Editing an antibody Fv against a Streptomyces acyl carrier protein

The target was an acyl carrier protein from Streptomyces: MQDLDDFVFLVSSEIGIPVTRDNVGASFDELPRWDSMLMLALLVMLERETQRRIAVPDALESTSLLDLYELAVAP

The starting Fv, numbered sequentially along each chain, was: VH: QVQLVQSGAEVRKPGASTKVSCKASGYTFTNYGIHWVRQAPGQGLEWMGIISTLQDFTTYAQKLQGRVTMTRDTSTSTVYMELSSLRSEDTAVYYCARRLPDRGSLPYAIAYWGQGTLVTVSS VL: QSVLTQPSSVSGTPGQRVTISCSGSSSNIGSSSVNWYQQLPGTAPKLLIYGNNKRPSGVPDRFSGSKSGTSASLAISGLQSEDEADYYCAAIDSRSNVVVFGGGTKLTVL

Backbone model:
């Protein structure tokens, strides 16, 4: 949780999706500038930042950036 | 190794614009956004904004909205910061910077800095 | 006017331990990681501490950071004359989604 605001800033600033803490839990369909092609860029970034493999089926079941964050930081 | 090399010092009159360049090397340019931070003589660091080099998307400090424009050119691995309607208070060293390539955590930190570009605004 | 508050100066003698405080709010230090920068005269800032208490490669372990609530602290043990510099804290402000800096602290080594 304490890294969530770092994640929000990372996504908004580095990927270019204007998310905030208020809408990070919103469905991808509701996010401004969301493009499904950005999913791959986001997963590559998250694996690089966390040094963890994210299971593609789990990522594809995610409906929000918050879901992806929780996959990336899970034990 | 990661390098950020900036354009040279500039002298401008009030009301003019300045455009500072920052050429990146030693990494994949579109993987990292570029911050701009300025420092007036004898003063502290002031964050100006960041450009996403992946999507050419910008976030600016609210104080500078409307006067600052950041752009990038992926073919030359270069970002630009343009500040318009210059005032004497804009006299500062302007730095470009990039975040850490974090390994195993999400803490966000600016880590690599250009050498700085002095912009002097005087009549 | 900086968003994060630091003392304007601190001083110490070689071998002493000094601390530099950084005070913010729930929207920055209270909710995101604190970073510290060292700026030697005439040079660009250098990342000294990130993620509240982590040191990048090449930073000696006599530099340490901590965070409690909406405040952070940089500690320098075994003070050396080369540590004379300006020090800045930084954090992300989650309300505005920007980076904010402290006003800077000049460390003088006597």
């Amino acid at each position: 949780m304490q890294d969530l605001d770092d994640f929000v800033f990372l996504v908004s600033s580095e990927i270019g999706i204007p998310v905030t803490r208020d809408n990070v839990g919103a469905s991808f369909d509701e996010l401004p500038r969301w493009d499904s092609m950005l999913m791959l860029a986001l997963l590559v970034m998250l694996e690089r930042e966390t040094q963890r493999r994210i299971a593609v089926p789990d990522a594809l079941e995610s409906t929000s950036l918050l879901d992806l964050y929780e996959l990336a930081v899970a034990p | 190794q990661v390098q950020l090399v900036q354009s040279g010092a500039e002298v401008r009159k009030p009301g003019a614009s300045t455009k500072v360049s920052c050429k990146a090397s030693g990494y994949t340019f579109t993987n990292y956004g570029i911050h701009w931070v300025r420092q007036a003589p004898g003063q502290g660091l002031e964050w100006m904004g960041i450009i996403s080099t992946l999507q050419d998307f910008t976030t600016y400090a609210q104080k500078l909205q409307g006067r600052v424009t950041m752009t990038r050119d992926t073919s030359t691995s270069t970002v630009y910061m343009e500040l318009s309607s210059l005032r004497s208070e804009d006299t500062a060293v302007y730095y470009c910077a990039r975040r850490l390539p974090d390994r195993g955590s999400l803490p966000y930190a600016i880590a690599y800095w250009g050498q700085g570009t002095l912009v002097t605004v005087s009549s | 006017q900086s968003v994060l508050t630091q003392p304007s100066s601190v001083s110490g003698t070689p071998g002493q331990r000094v601390t530099i405080s950084c005070s913010g709010s729930s929207s920055n230090i209270g909710s995101s990681s604190v970073n510290w920068y060292q700026q030697l005269p005439g040079t660009a800032p250098k990342l000294l501490i990130y993620g509240n208490n982590k040191r990048p490669s090449g930073v000696p372990d006599r530099f340490s950071g901590s965070k409690s609530g909406t405040s952070a602290s940089l500690a320098i043990s075994g003070l050396q004359s080369e540590d004379e510099a300006d020090y800045y804290c930084a954090a992300i402000d989650s309300r505005s989604n920007v980076v904010v800096f402290g006003g800077g602290t000049k460390l003088t080594v006597l």

All structures and effects on binding were predicted by computer, not measured.

1. Heavy-chain S52R, in CDR-H2, was predicted to be harmful relative to the starting design, which remained the baseline. The serine had rested against target E14 and hydrogen-bonded to its backbone. With arginine, no reliable pose emerged. Although its charge complements glutamate, the long side chain probably did not fit a site suited to a short hydrogen-bonding group.

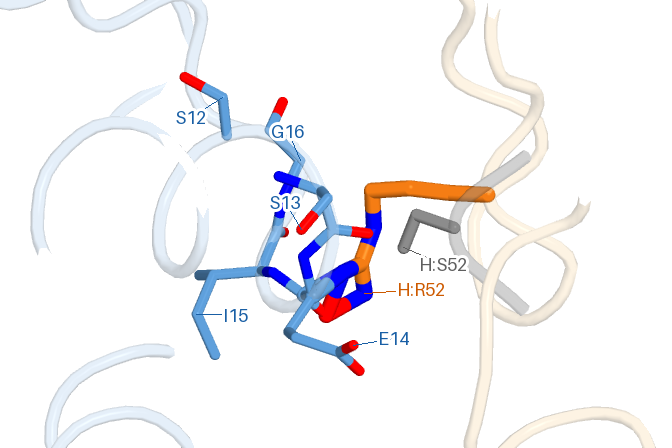
Heavy-chain S52R near target S13, E14 and I15, with the old side chain gray, the new one orange and target residues blue. Throughout, dashed lines are the polar contacts of just the one model drawn; the text goes by what most predictions agree on, which may be fewer bonds.

2. Heavy-chain R103K + Y108R, both in CDR-H3, gave a poorer predicted binder and was dropped. Lysine only grazed target Q51, against which R103 had lain. Y108 had covered target D6, F9, L10 and E14, hydrogen-bonding to both acids. Arginine formed a salt bridge with D6 and still met F9, but lost L10 and E14. An ion pair may have been a poor exchange for the ring's broad contact, though either edit could have contributed.

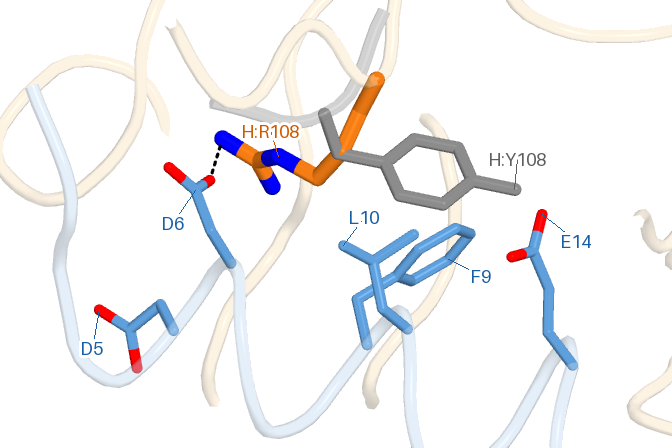
Heavy-chain Y108R beside target D6, F9, L10 and E14.

3. Heavy-chain H35G + light-chain I92F was predicted to be severely damaging and was rejected. H35 in CDR-H1 and I92 in CDR-L3 had both touched target F9, and I92 also met target D6. The variant could not be placed with confidence. Removing one ring and adding another may have distorted the pocket around F9.

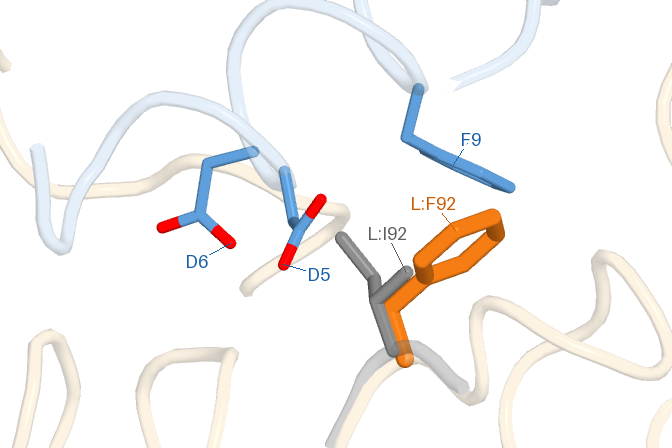
Light-chain I92F near target D5, D6 and F9, with the variant overlaid on the baseline's pose.

4. Heavy-chain N31L, in CDR-H1, was predicted to be helpful and entered the baseline. Asparagine had lain against target R48, whereas leucine only brushed R48 and E14. Elsewhere, heavy-chain I50 reached target F9, and heavy-chain Q55 and S105 gained backbone hydrogen bonds with target R33 and M1, respectively. Heavy-chain G33 and Y108 lost theirs to target E14 and D6. Leucine's own contacts did not explain the gain, which may have come from this resettling.

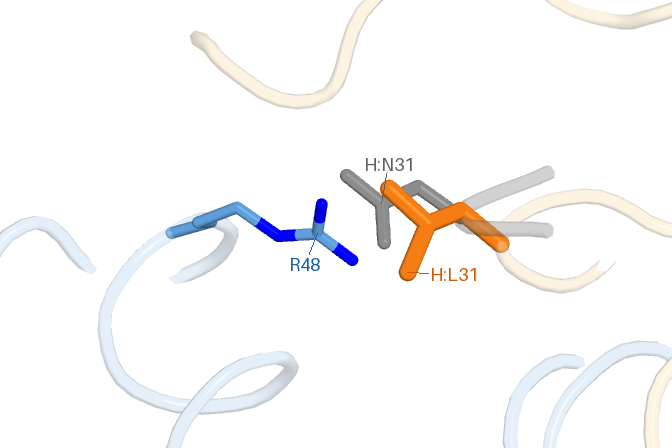
Heavy-chain N31L beside target R48.

5. For heavy-chain D102K, in CDR-H3, the predicted effect was strongly negative, and aspartate stayed. It had formed a salt bridge with target R48, despite lying near the like charge of target E49. Lysine still touched R48 but set one positive charge against another, a likely cause of the loss. Contacts with target M1 and Q2 also disappeared.

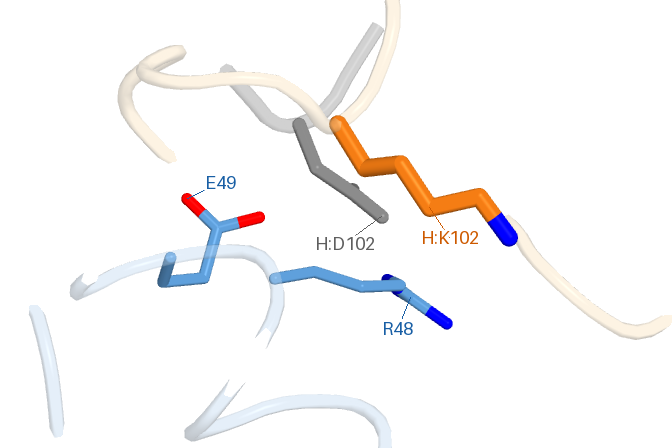
Heavy-chain D102K beside target R48 and E49.

6. Heavy-chain G33L, in CDR-H1, made a much poorer predicted binder and was discarded. Glycine had made only faint contact with target S13 and E14, yet leucine left no dependable pose. The glycine probably allowed the target helix to approach closely, so sparse contact did not mean spare room.

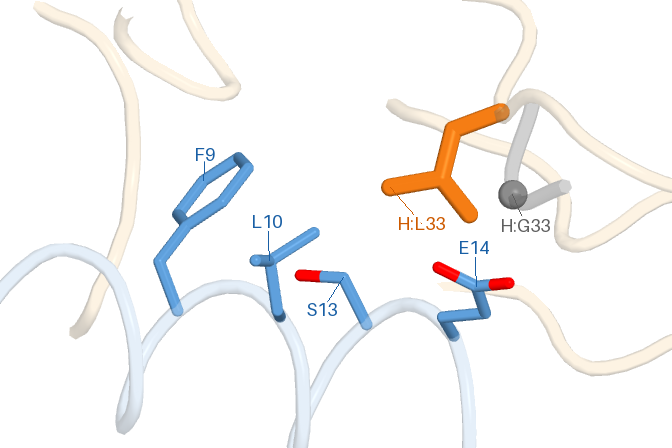
Heavy-chain G33L near target F9, L10, S13 and E14.

7. Heavy-chain F57N + L106P was predicted to be advantageous, and both edits joined N31L in the baseline. In CDR-H2, phenylalanine had spread across target S12, G16, P18 and R33. Asparagine kept G16 and hydrogen-bonded to the backbone of S12 and S13, a suitable role for an amide near a helix end. Proline retained leucine's contact with target Q2 and may have stiffened CDR-H3. Heavy-chain L31 also gained a backbone hydrogen bond to target R48, while heavy-chain H35, I50 and L54 lost contacts. Neither edit could be credited alone.

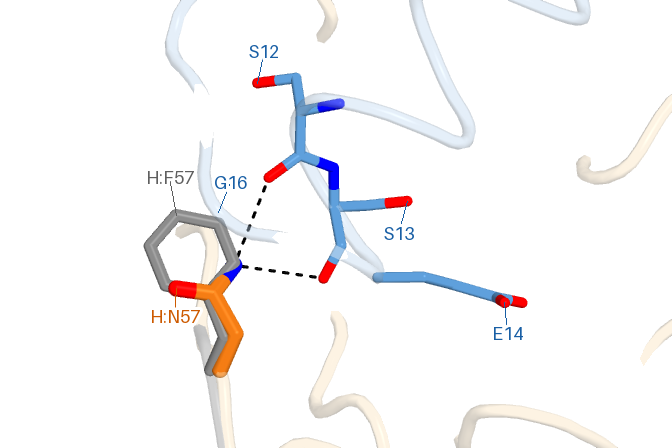
Heavy-chain F57N near target S12, S13 and G16, with the earlier binder overlaid on the variant's pose.

8. Heavy-chain Q55M + R103A yielded a better predicted binder, and both edits were carried forward. In CDR-H2, methionine kept glutamine's contact with target E14 and extended to target A41, a nonpolar partner for its flexible side chain. In CDR-H3, alanine kept arginine's contact with target Q51, added E49 and made a backbone-to-backbone hydrogen bond with target M1. The smaller residue may have let the loop sit closer, although the edits were not tested separately.

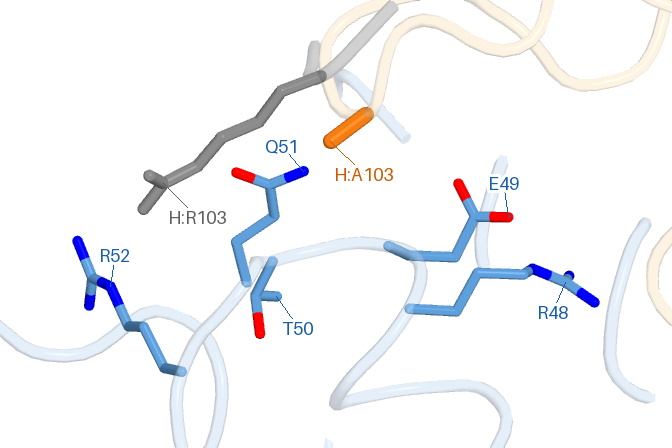
Heavy-chain R103A near target R48, E49 and Q51.

9. Heavy-chain P106K + light-chain S94Q was predicted to be harmful and was not kept. Lysine preserved proline's contact with target Q2 and added salt bridges to target D3 and D6. In CDR-L3, glutamine leaned on target R21, which serine had scarcely reached. Light-chain S33, however, lost its hydrogen bond to Q2. The new ion pairs may not have repaid that loss and the removal of proline's rigidity.

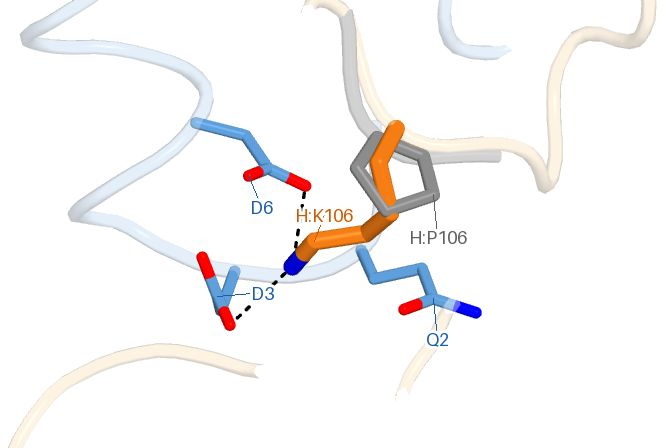
Heavy-chain P106K beside target Q2, D3 and D6.

10. Heavy-chain N57Q + light-chain S94T was predicted to be tolerated, with no clear gain, so the baseline stood. The longer amide gave up the hydrogen bonds to the backbone of target S12 and S13 and lay along E14, I15 and G16 instead. Threonine firmed up serine's faint contact with target D5. Added packing may have offset the lost bonds.

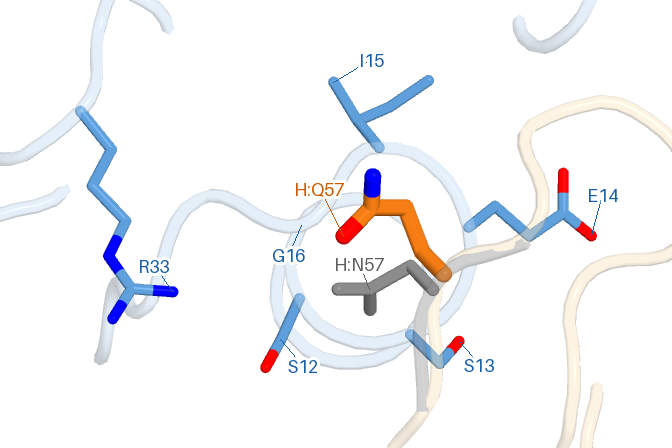
Heavy-chain N57Q near target S12, S13, E14, I15 and G16.

11. Light-chain I92L, in CDR-L3, was predicted to be harmless but offered no advantage and was not adopted. Leucine touched target D5 and F9 just as isoleucine had, consistent with their similar size and hydrophobicity. Heavy-chain M55 lost target A41, and light-chain N97 lost target S12 and V19, without evident cost.

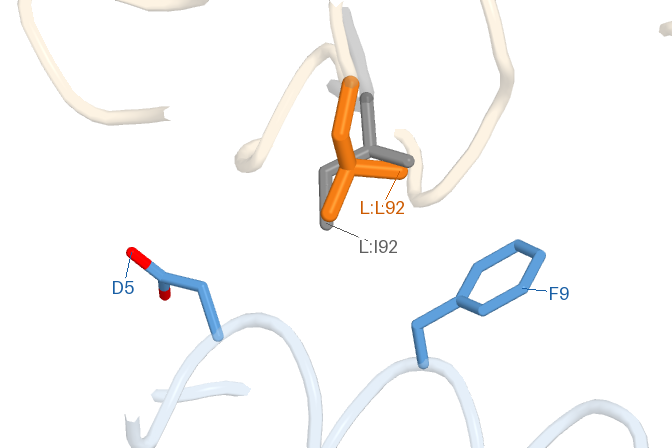
Light-chain I92L beside target D5 and F9.

12. The predicted effect of heavy-chain A103K + P106L was strongly negative, and the baseline was retained. Of alanine's contacts with target M1, E49 and Q51, lysine kept only a trace of E49. Leucine left proline's partner, target Q2, and skimmed D3, D6 and F7. The pose shifted, pulling heavy-chain M55 off target E14 and A41. Together, the larger side chains may have unseated CDR-H3.

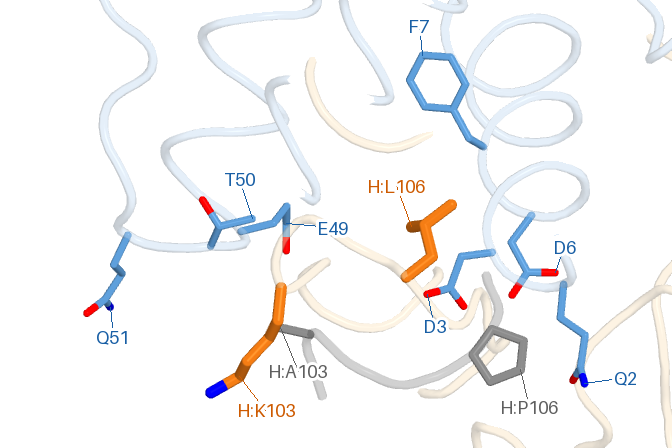
Heavy-chain A103K + P106L near target Q2, D3, D6, E49 and Q51.

13. Heavy-chain A103I + P107S, both in CDR-H3, was predicted to be highly damaging and was set aside. Isoleucine lost the backbone bond to target M1 and made only glancing contact with R48, E49 and Q51. Proline had nestled against target D6, F9 and L10, whereas serine hardly reached L10 and E49. The pose moved again. Crowding at position 103, loss of the nonpolar ring at 107, or both could have been responsible.

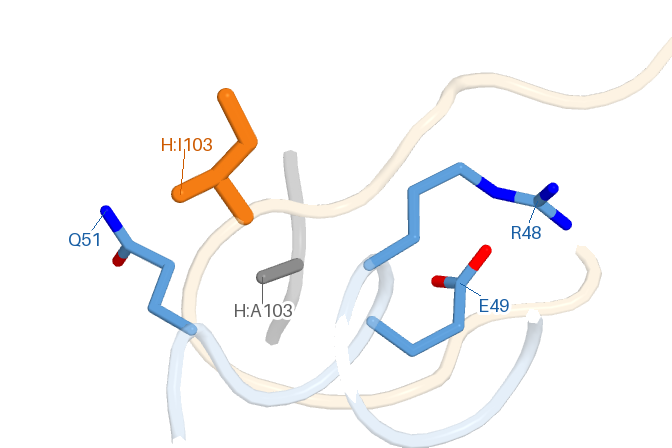
Heavy-chain A103I near target R48, E49 and Q51.

14. Heavy-chain R99H + light-chain S33D produced a far poorer predicted binder and was rejected. R99, in CDR-H3, had formed a salt bridge with target E49 despite the nearby target R48. S33, in CDR-L1, had hydrogen-bonded to target Q2. No credible pose remained. The shorter, mostly neutral histidine probably could not maintain the bridge, and aspartate may have been repelled by the target's acidic N-terminal region.

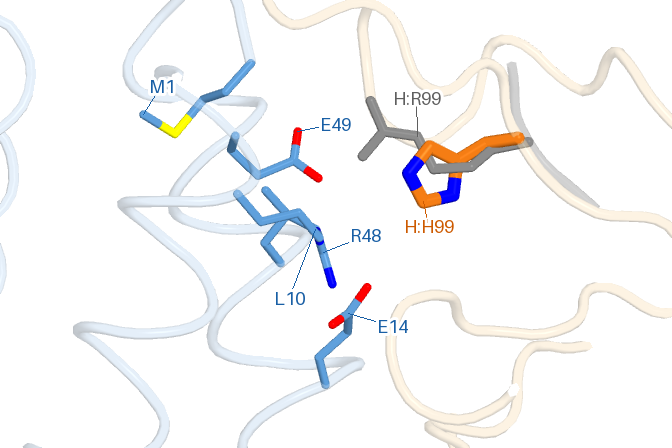
Heavy-chain R99H near target E14, R48 and E49.

15. Light-chain V99L, in CDR-L3, was predicted to be neutral, and valine was retained. Valine had touched target F9, while leucine made no persistent contact with the target. This part of the pocket around F9 therefore seemed to contribute little.

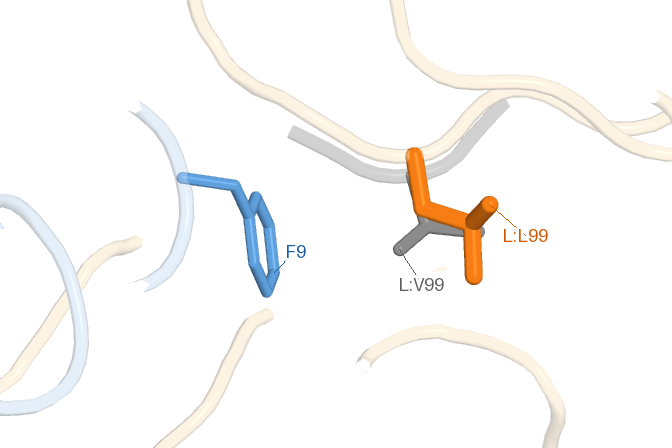
Light-chain V99L beside target F9.

16. Heavy-chain Y108R, this time alone, was predicted to be very harmful and was discarded. In this baseline, tyrosine only brushed target D6. Arginine formed a salt bridge with D6 and touched target F9, while heavy-chain M55 lost target A41 and light-chain N97 exchanged packing against target S12 for a hydrogen bond. These contacts did not readily explain so large a loss. The ring may have supported CDR-H3, or a charge may have been costly beside F9, and either would also fit design 2.

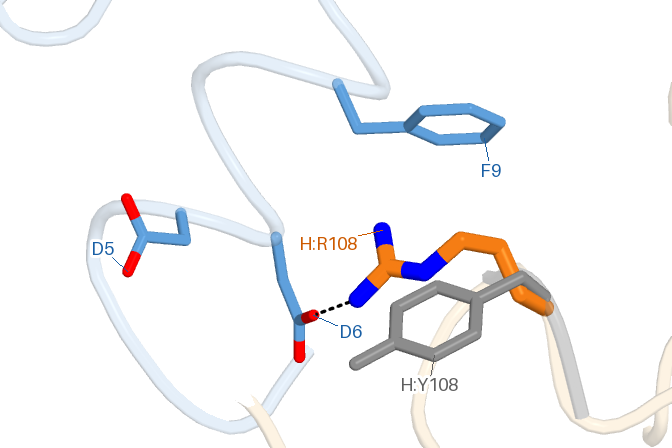
Heavy-chain Y108R beside target D5, D6 and F9.

The best overall was design 8, carrying heavy-chain N31L + Q55M + F57N + R103A + L106P. It was a far better predicted binder than the start, with a confidently modelled interface: VH: QVQLVQSGAEVRKPGASTKVSCKASGYTFTLYGIHWVRQAPGQGLEWMGIISTLMDNTTYAQKLQGRVTMTRDTSTSTVYMELSSLRSEDTAVYYCARRLPDAGSPPYAIAYWGQGTLVTVSS VL: QSVLTQPSSVSGTPGQRVTISCSGSSSNIGSSSVNWYQQLPGTAPKLLIYGNNKRPSGVPDRFSGSKSGTSASLAISGLQSEDEADYYCAAIDSRSNVVVFGGGTKLTVL

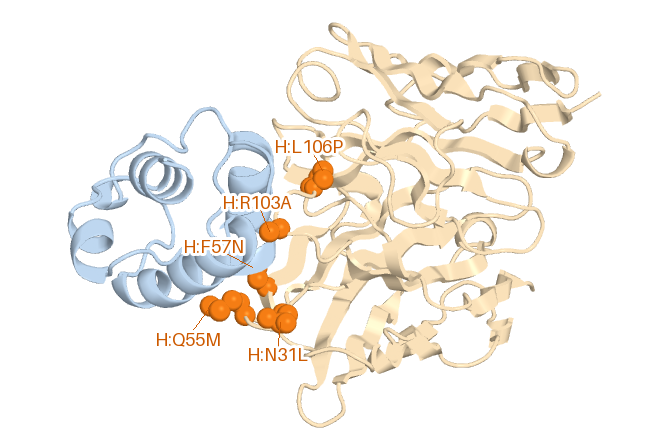
The final complex, with the target pale blue, the binder pale orange and side chains that differ from the start shown as orange spheres.

Against this target, the predictions favored nonpolar cover for the helical face around F9, supplied by heavy-chain P107 and light-chain I92, with leucine acceptable at light-chain 92 and 99. Along target S12 to G16, they favored a small hydrogen-bonding residue at heavy-chain 52 and an amide at 57, with heavy-chain M55 reaching toward target A41. The adjacent target charges R48 and E49 were matched by heavy-chain D102 and R99, respectively, and leucine was preferred to asparagine at nearby heavy-chain 31. Target M1 and Q2 were held by a compact CDR-H3, with alanine at 103 and proline at 106, and by light-chain S33, although these preferences came from paired edits.

The predictions argued against bulky residues at heavy-chain 33 and 52, charge reversal at heavy-chain 102, and arginine in place of heavy-chain Y108. Although the target is acidic, no design that introduced lysine or arginine improved predicted binding, even when new salt bridges formed.